Nanobody variants against a GNAT family acetyltransferase

The target is a GNAT family acetyltransferase from Eubacteriales, possibly a single domain of it: MEFTHAFYDALPPEAAAIRQAVFVEEQGFQEEFDAIDRHALHLLLFADGRPVGTLRAFTEDGGTRWHIGRVAVIQSARQLHLGRRMMDLAEAELRRRGAAGIEVSAQCRVQPFYEKCGFTSVGEVYLDEFCPHIRMVKEL

The starting nanobody, numbered sequentially and not by an antibody scheme, is: EVQLVESGGGLVQPGRSLTLSCAASGFTISDFLMGWYRQAPGKQRELVAAIDGDAAAYADSVKGRFTISRDNAKNSIYLQMNSLRPEDTALYYCAAKQELGAEMYWGQGTQVTVSS

A model of the two together, with the target as the first chain:
């Protein structure tokens, strides 16, 4: 199985489809797509030419600190540890762009995944809809 | 059959405390998002607190005064309400859902009235 990836300056249809399937259809988030999608950097991960995962990254301070979110892998590919692969790809790209750090707003139930990616929780647990979340950061 | 049964509401003076309980049946709470909503007269139902595993979070209006907790052995959650204020007067509902997109299960509610 051969993995390839690409970064896009606008939301590709394939990334929108993965996010629709994972976050809306499977997980039930109601406010999945927003204005950030027009200005974010989007990653697509391909397995044998098929899109299997996506994430987005954006910055509001001119490129010093970036937020990664919308990290999703299609259900059939989750046994392949592709979330970590995508995070590593995104971190390498953001470092190339001069990033000093990355942050995520993590559902508390998936905090261990981000810890394995080298993120550390900061601050208190907070609500995002009916779901506890925690801010997590990684210095680059 | 899924059921959520609240108890512990009542009439209390400002500054006092109450503990609400919610006993769940028909499912195991350990795998669910669990929480408390409240609805004051003439207002929309609002989220007060939620718990997922050991992670708890609160609405700003109750942070520092209310504590949500769970007891998996009793299949129950609790809301400890300290320093009660008249604006906390509401019908309090236990709520549960397996995931954000699943249907919300609701209790019948327990009335909390804070009055001088």
């Amino acid at each position: 199985m051969e993995f390839t990836h690409a970064f896009y300056d606008a939301l590709p249809p394939e990334a929108a489809a993965i996010r629709q399937a994972v976050f809306v259809e499977e997980q039930g988030f109601q406010e999945e797509f927003d204005a950030i999608d027009r200005h974010a950097l989007h990653l697509l991960l391909f397995a044998d030419g098929r899109p299997v995962g996506t994430l987005r990254a954006f910055t509001e301070d001119g490129g010093t600190r970036w937020h990664i979110g919308r990290v999703a892998v299609i259900q059939s590919a989750r046994q392949l540890h592709l979330g970590r692969r995508m995070m590593d790809l995104a971190e390498a790209e953001l470092r190339r762009r001069g990033a000093a750090g990355i942050e995520v707003s993590a559902q508390c139930r998936v905090q261990p995944f981000y810890e394995k990616c080298g993120f550390t929780s900061v601050g208190e647990v907070y609500l995002d809809e009916f779901c506890p979340h925690i801010r997590m950061v990684k210095e680059l | 059959e899924v059921q959520l049964v609240e108890s512990g509401g009542g009439l209390v003076q400002p500054g006092r405390s109450l503990t609400l309980s919610c006993a769940a049946s028909g499912f195991t709470i350990s795998d669910f998002l669990m929480g408390w909503y409240r609805q004051a007269p003439g207002k929309q139902r609002e989220l007060v607190a939620a718990i997922d595993g050991d992670a708890a979070a609160y609405a700003d209006s109750v942070k520092g005064r209310f504590t949500i907790s769970r007891d998996n052995a009793k299949n129950s959650i609790y809301l400890q309400m300290n320093s009660l204020r008249p604006e906390d007067t509401a019908l309090y509902y236990c709520a549960a859902k397996q995931e954000l997109g699943a249907e919300m299960y609701w209790g019948q509610g327990t009335q909390v009235t804070v009055s001088s």

All structures and outcomes described here are computed, and none has been measured in an experiment.

The I51F mutant, in CDR2, is predicted to bind much more weakly than the starting design, which serves as the initial baseline. I51 only grazes the target's P132, and with phenylalanine there the complex cannot be modelled reliably. So slight a contact does not explain the loss. This position usually faces the nanobody core, where a ring may disturb the support for CDR2. I51 is kept.

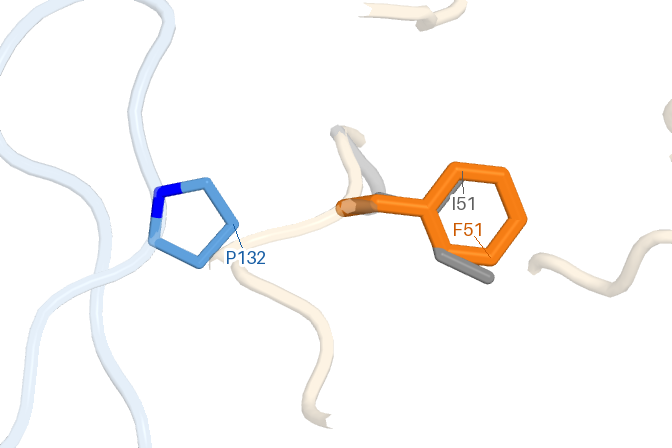
I51F is laid onto the baseline pose near target P132, with the old side chain in gray, the new one in orange and the target in blue. Throughout, dashed lines are the polar contacts of just the one model drawn; the text counts only contacts that most of the models share.

M104H, in CDR3, makes a poorer predicted binder. The baseline methionine rests against the target's F130, while the mutant has no dependable docked structure. A flexible, nonpolar chain probably suits that aromatic ring better than a rigid, more polar imidazole does. M104 stays.

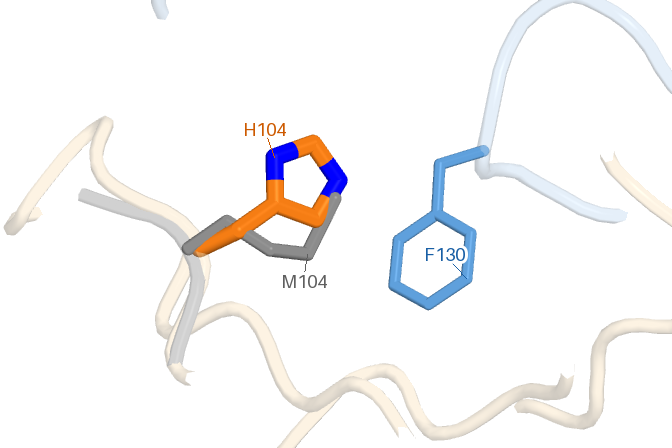
M104H is overlaid on the baseline pose beside target F130.

With A57G, in CDR2, predicted binding is about the same. The alanine sits against the target's V125, Y126, L127 and P132, whereas glycine only brushes V125 and L127. The methyl group thus appears to contribute little, despite the nonpolar surface around it. The edit is not carried forward.

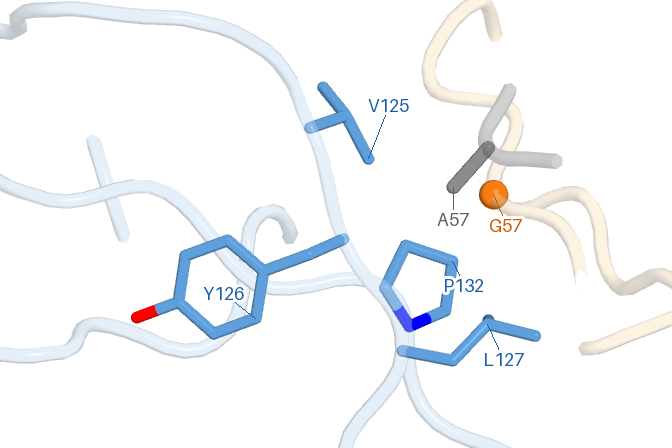
A57G is shown with target V125, Y126, L127 and P132.

The CDR1 edit L33I is predicted to be helpful. Leucine lies against both R109 and F130 of the target, and isoleucine keeps only F130. Elsewhere, the binder's K97 gains a hydrogen bond to the backbone of target Q27, and the backbone of its E99 gains one to target R109, while its A57 loses contact with target P132. Isoleucine branches closer to the main chain, which may let CDR3 settle into these bonds while F130 stays covered. This mutant becomes the baseline.

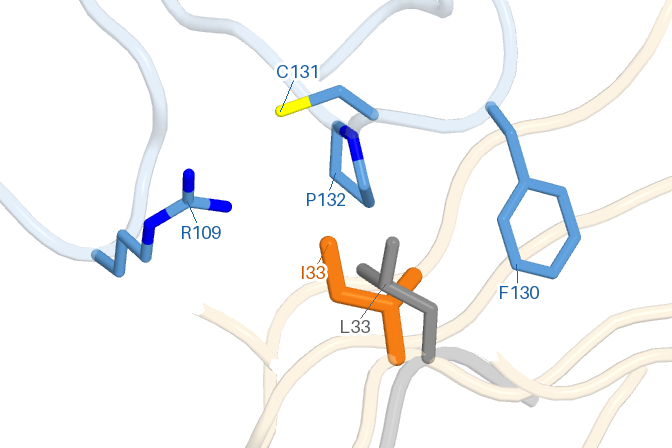
L33I is shown among target R109, F130, C131 and P132.

Adding E99F, in CDR3, gives a mutant predicted to bind more tightly. The glutamate lies against target R109 and hydrogen-bonds to it through the backbone, but forms no salt bridge. Phenylalanine gives up that bond and spreads across the target's Q107, R109 and V110, and the binder's L100 gains contact with target Q27. The patch seems to reward a broad nonpolar face, which can cover valine and the hydrocarbon parts of glutamine and arginine. The baseline is now L33I/E99F.

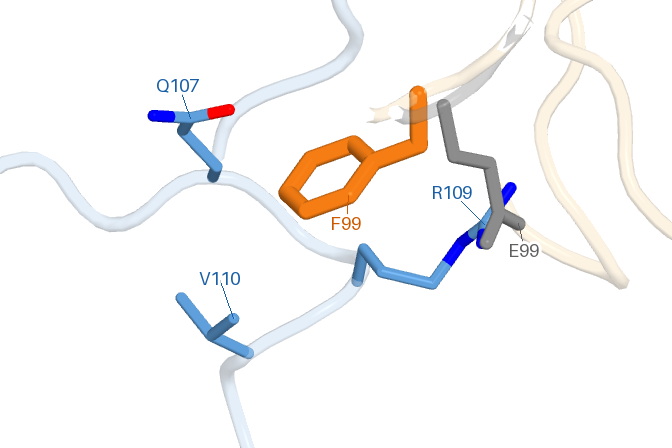
E99F is shown beside target Q107, R109 and V110.

Predicted binding is weaker with A102Y, also in CDR3. The alanine forms a main-chain hydrogen bond with the backbone of target E26. Tyrosine loses it and merely skims the target's V24, E25, E26 and G28, while the binder's F99 comes away from target V110. The large ring probably keeps the loop from approaching this helix end closely enough for the backbones to pair. A102 is retained.

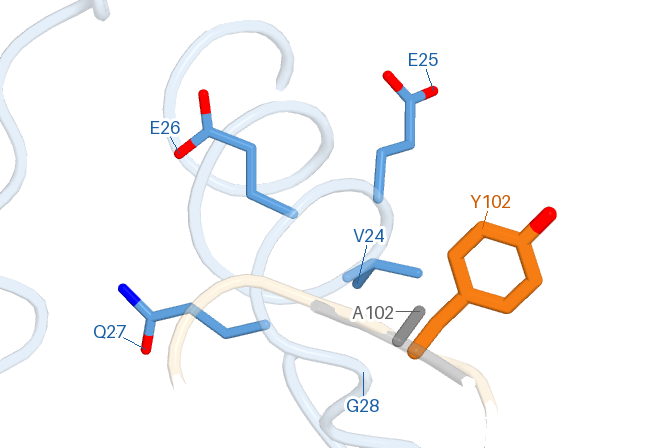
A102Y is shown with the target stretch from V24 to G28.

A56V, in CDR2, is predicted to bind worse than the baseline. Alanine and valine both make only glancing contact with target V125, so the contacts do not account for the difference. A branched side chain might fit the local backbone less comfortably, but that is conjecture. The edit is dropped.

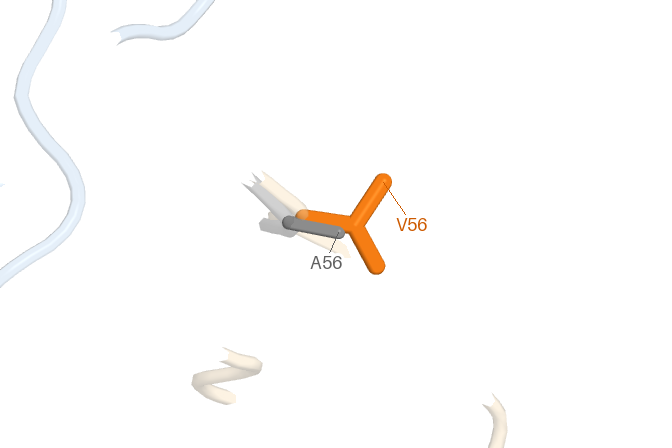
A56V is shown alone, with no target residue close enough to be drawn.

The CDR3 mutant F99Y is a much poorer predicted binder. Where phenylalanine covers the target's Q107, R109 and V110, tyrosine is only in marginal contact with E26 and R109. The binder's I33 regains target R109 and the backbone of its Q98 hydrogen-bonds to that arginine, but its L100 loses target Q27. The added hydroxyl may lack room or a bonding partner at the site the ring occupied, forcing the loop to rearrange. F99 remains.

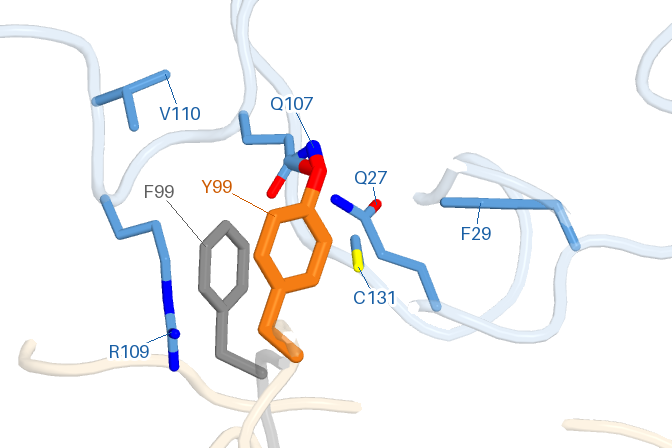
F99Y is shown among target Q27, F29, Q107, R109, V110 and C131.

With A57M, in CDR2, predicted binding is far weaker. The baseline alanine lies against the target's V125, Y126 and L127, and the methionine mutant yields no trustworthy model of the complex. Since glycine is tolerated here in the starting design, a size limit is the likely reason: the chains may lie too close for a long side chain to fit. A57 is kept.

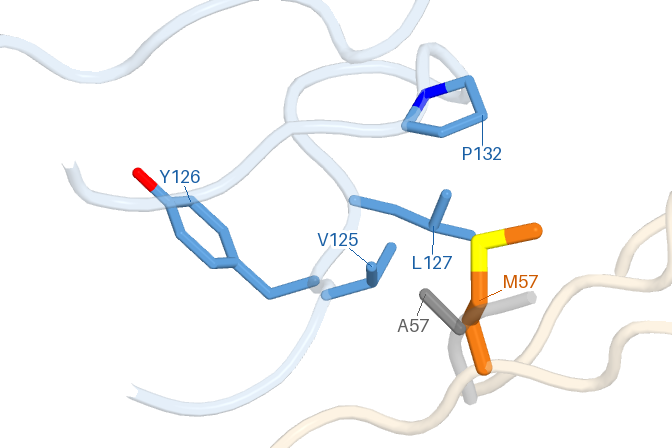
A57M is shown next to target V125, Y126, L127 and P132.

G35V, at the end of CDR1, is predicted to be very harmful. Glycine and valine each make only slight contact with target F130, but in the mutant the binder's Y37, A50 and A95 all lose their hold on that ring. This suggests that glycine, having no side chain, leaves a hollow in which F130 sits. Valine would fill it and lift the ring away from the surrounding residues. The baseline is unchanged.

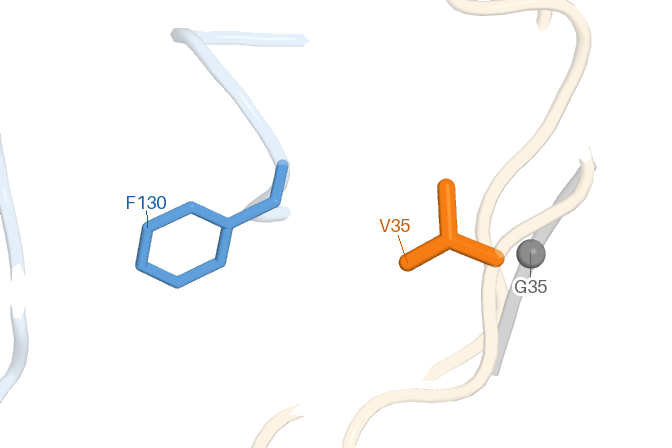
G35V is shown with target F130.

G35D, at the same position, is predicted to bind much more weakly. The glycine lies just within reach of target F130, and no reliable complex emerges with aspartate. Crowding would explain both this result and that of valine, and burying a carboxylate beside a nonpolar ring could add a further cost. G35 stays.

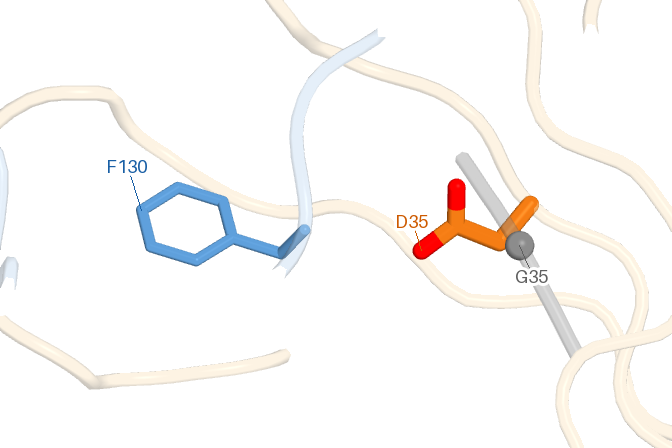
G35D is shown beside target F130.

The CDR3 edit L100N is predicted to be harmless, with no clear gain. Leucine rests on the target's E26 and Q27, while asparagine keeps the E26 contact and hydrogen-bonds to Q27. On this polar helix surface, the new bond apparently makes up for the lost nonpolar contact. The baseline keeps L100.

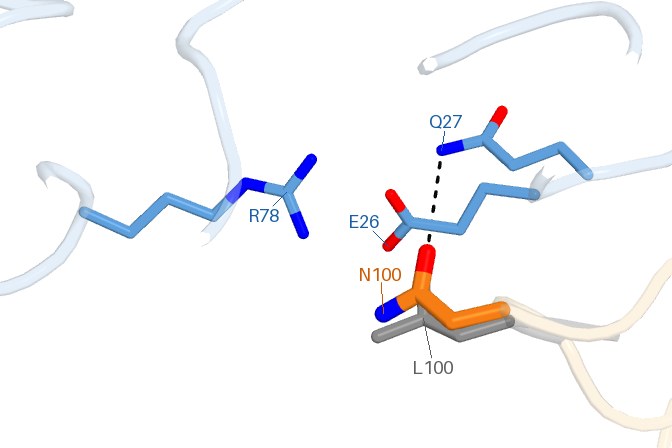
L100N is shown near target E26, Q27 and R78.

D31S, in CDR1, leaves predicted binding essentially unchanged. Both residues hydrogen-bond to target R109 through their backbone, so the bond survives the change of side chain. The aspartate's charge seems to add little, even with an arginine close by. The edit is not adopted.

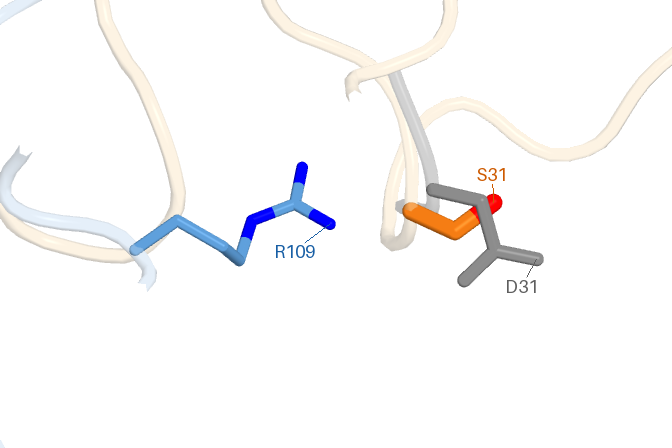
D31S is shown with target R109.

F99P, in CDR3, is a poorer predicted binder. Proline stays against target R109 but does not reach Q107 or V110 as phenylalanine does. Its small ring covers less of the patch and may also constrain the loop. Together with the glutamate and tyrosine results, this suggests that the position needs a side chain able to lie across the whole patch. F99 is retained.

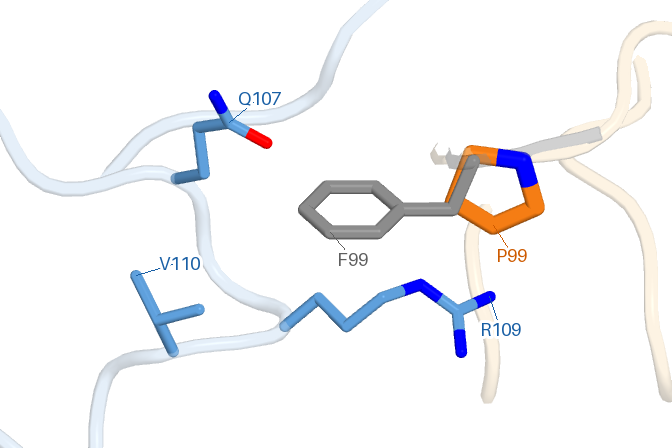
F99P is shown next to target Q107, R109 and V110.

The M104Q mutant, in CDR3, is predicted to bind far worse. Methionine presses against target F130, which glutamine scarcely reaches. Along the loop, the binder's F99 leaves the target's Q107 and V110 for Q27, and its L100 loses Q27. Glutamine is close to methionine in length, so polarity is the likelier cause, in line with the earlier histidine result. The nonpolar contact with F130 may help hold CDR3 in place, and M104 is kept.

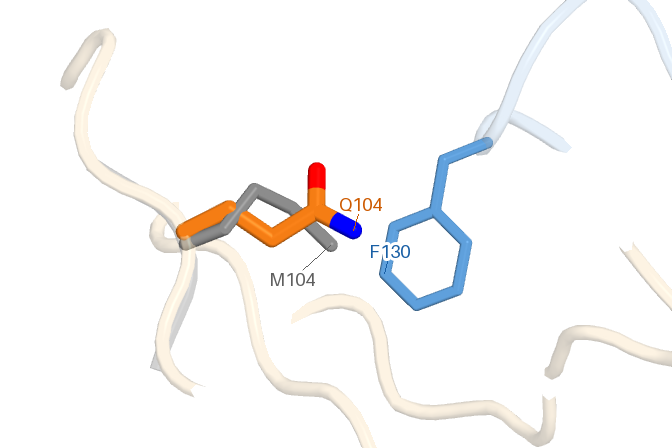
M104Q is shown beside target F130.

G101S, in CDR3, is predicted to bind about as well as the baseline. Serine preserves the glycine's main-chain hydrogen bond to the backbone of target E26, so there appears to be room for a small side chain. A salt bridge between the binder's K63 and the target's E124 disappears without evident cost, which suggests that it matters little. G101 stays in the baseline.

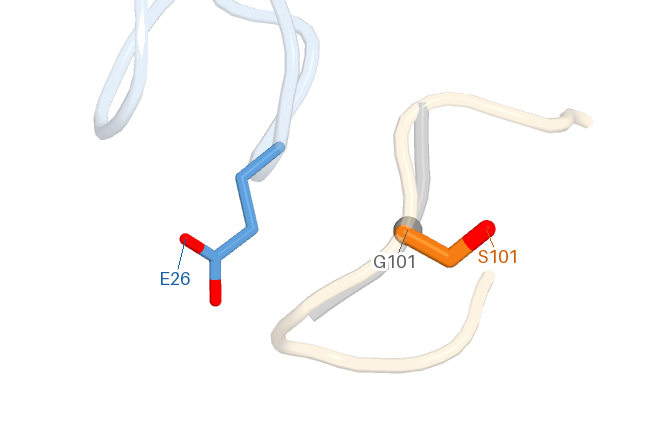
G101S is shown with target E26.

With D52L, in CDR2, predicted binding is much weaker. Both side chains lie against the target's R109 and P132, but only aspartate forms a salt bridge with R109. The binder's A50, F99 and L100 also lose their contacts with target P132, V110 and Q27, respectively. The charge pair probably both contributes directly and positions the arginine for its neighbours, which a similarly shaped nonpolar residue cannot do. D52 is retained.

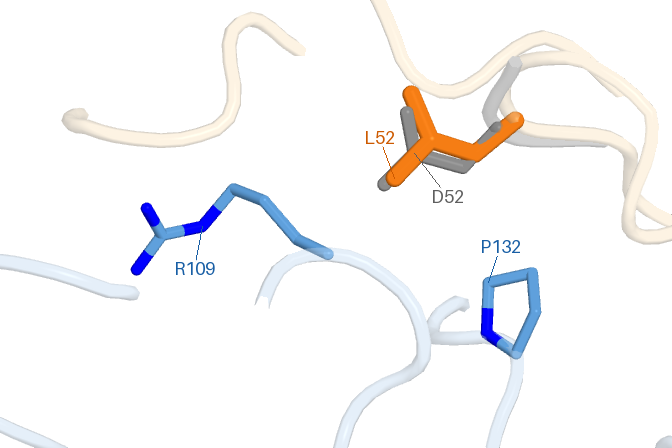
D52L is shown near target R109 and P132.

The best design in the series is L33I/E99F, a far better predicted binder than the start, with an interface modelled at moderate confidence. Its sequence is: EVQLVESGGGLVQPGRSLTLSCAASGFTISDFIMGWYRQAPGKQRELVAAIDGDAAAYADSVKGRFTISRDNAKNSIYLQMNSLRPEDTALYYCAAKQFLGAEMYWGQGTQVTVSS

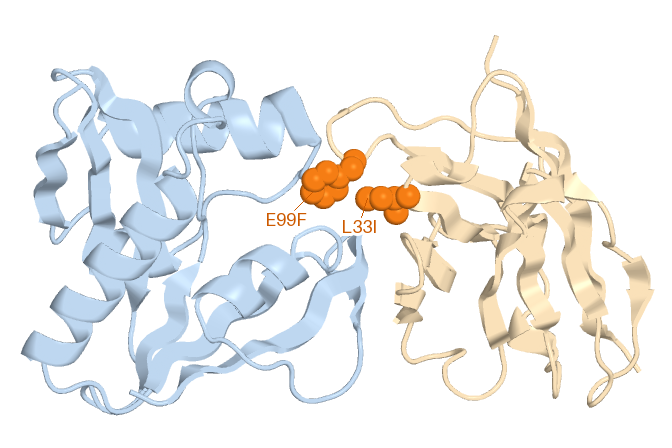
The whole final complex is shown with the target in pale blue, the binder in pale orange and the side chains of L33I/E99F as orange spheres.

The predictions favor a binder that encloses the target's F130 in a largely nonpolar pocket, formed here by I33, Y37, L47, A50, A95, K97 and M104. Isoleucine is preferred to leucine at 33, methionine to polar residues at 104, and glycine at 35 appears necessary to leave room for the ring. The roles of the other pocket residues rest on modelled contacts alone. Around the target's R109, the predictions favor an acidic partner at binder position 52 and a plain phenyl ring at 99 that also covers target Q107 and V110.

At the target's E26 and Q27, the models favor a close approach by CDR3, with the binder's K97, G101 and A102 hydrogen-bonding to the target backbone. Binder positions 57 and 102 are best kept small, while serine at 31 or 101 and asparagine at 100 are each tolerated. The edits to avoid for predicted binding are those that add bulk at 35, 51, 56, 57 or 102, put tyrosine or proline at 99, make 104 polar, or replace the charge at 52 with a nonpolar side chain.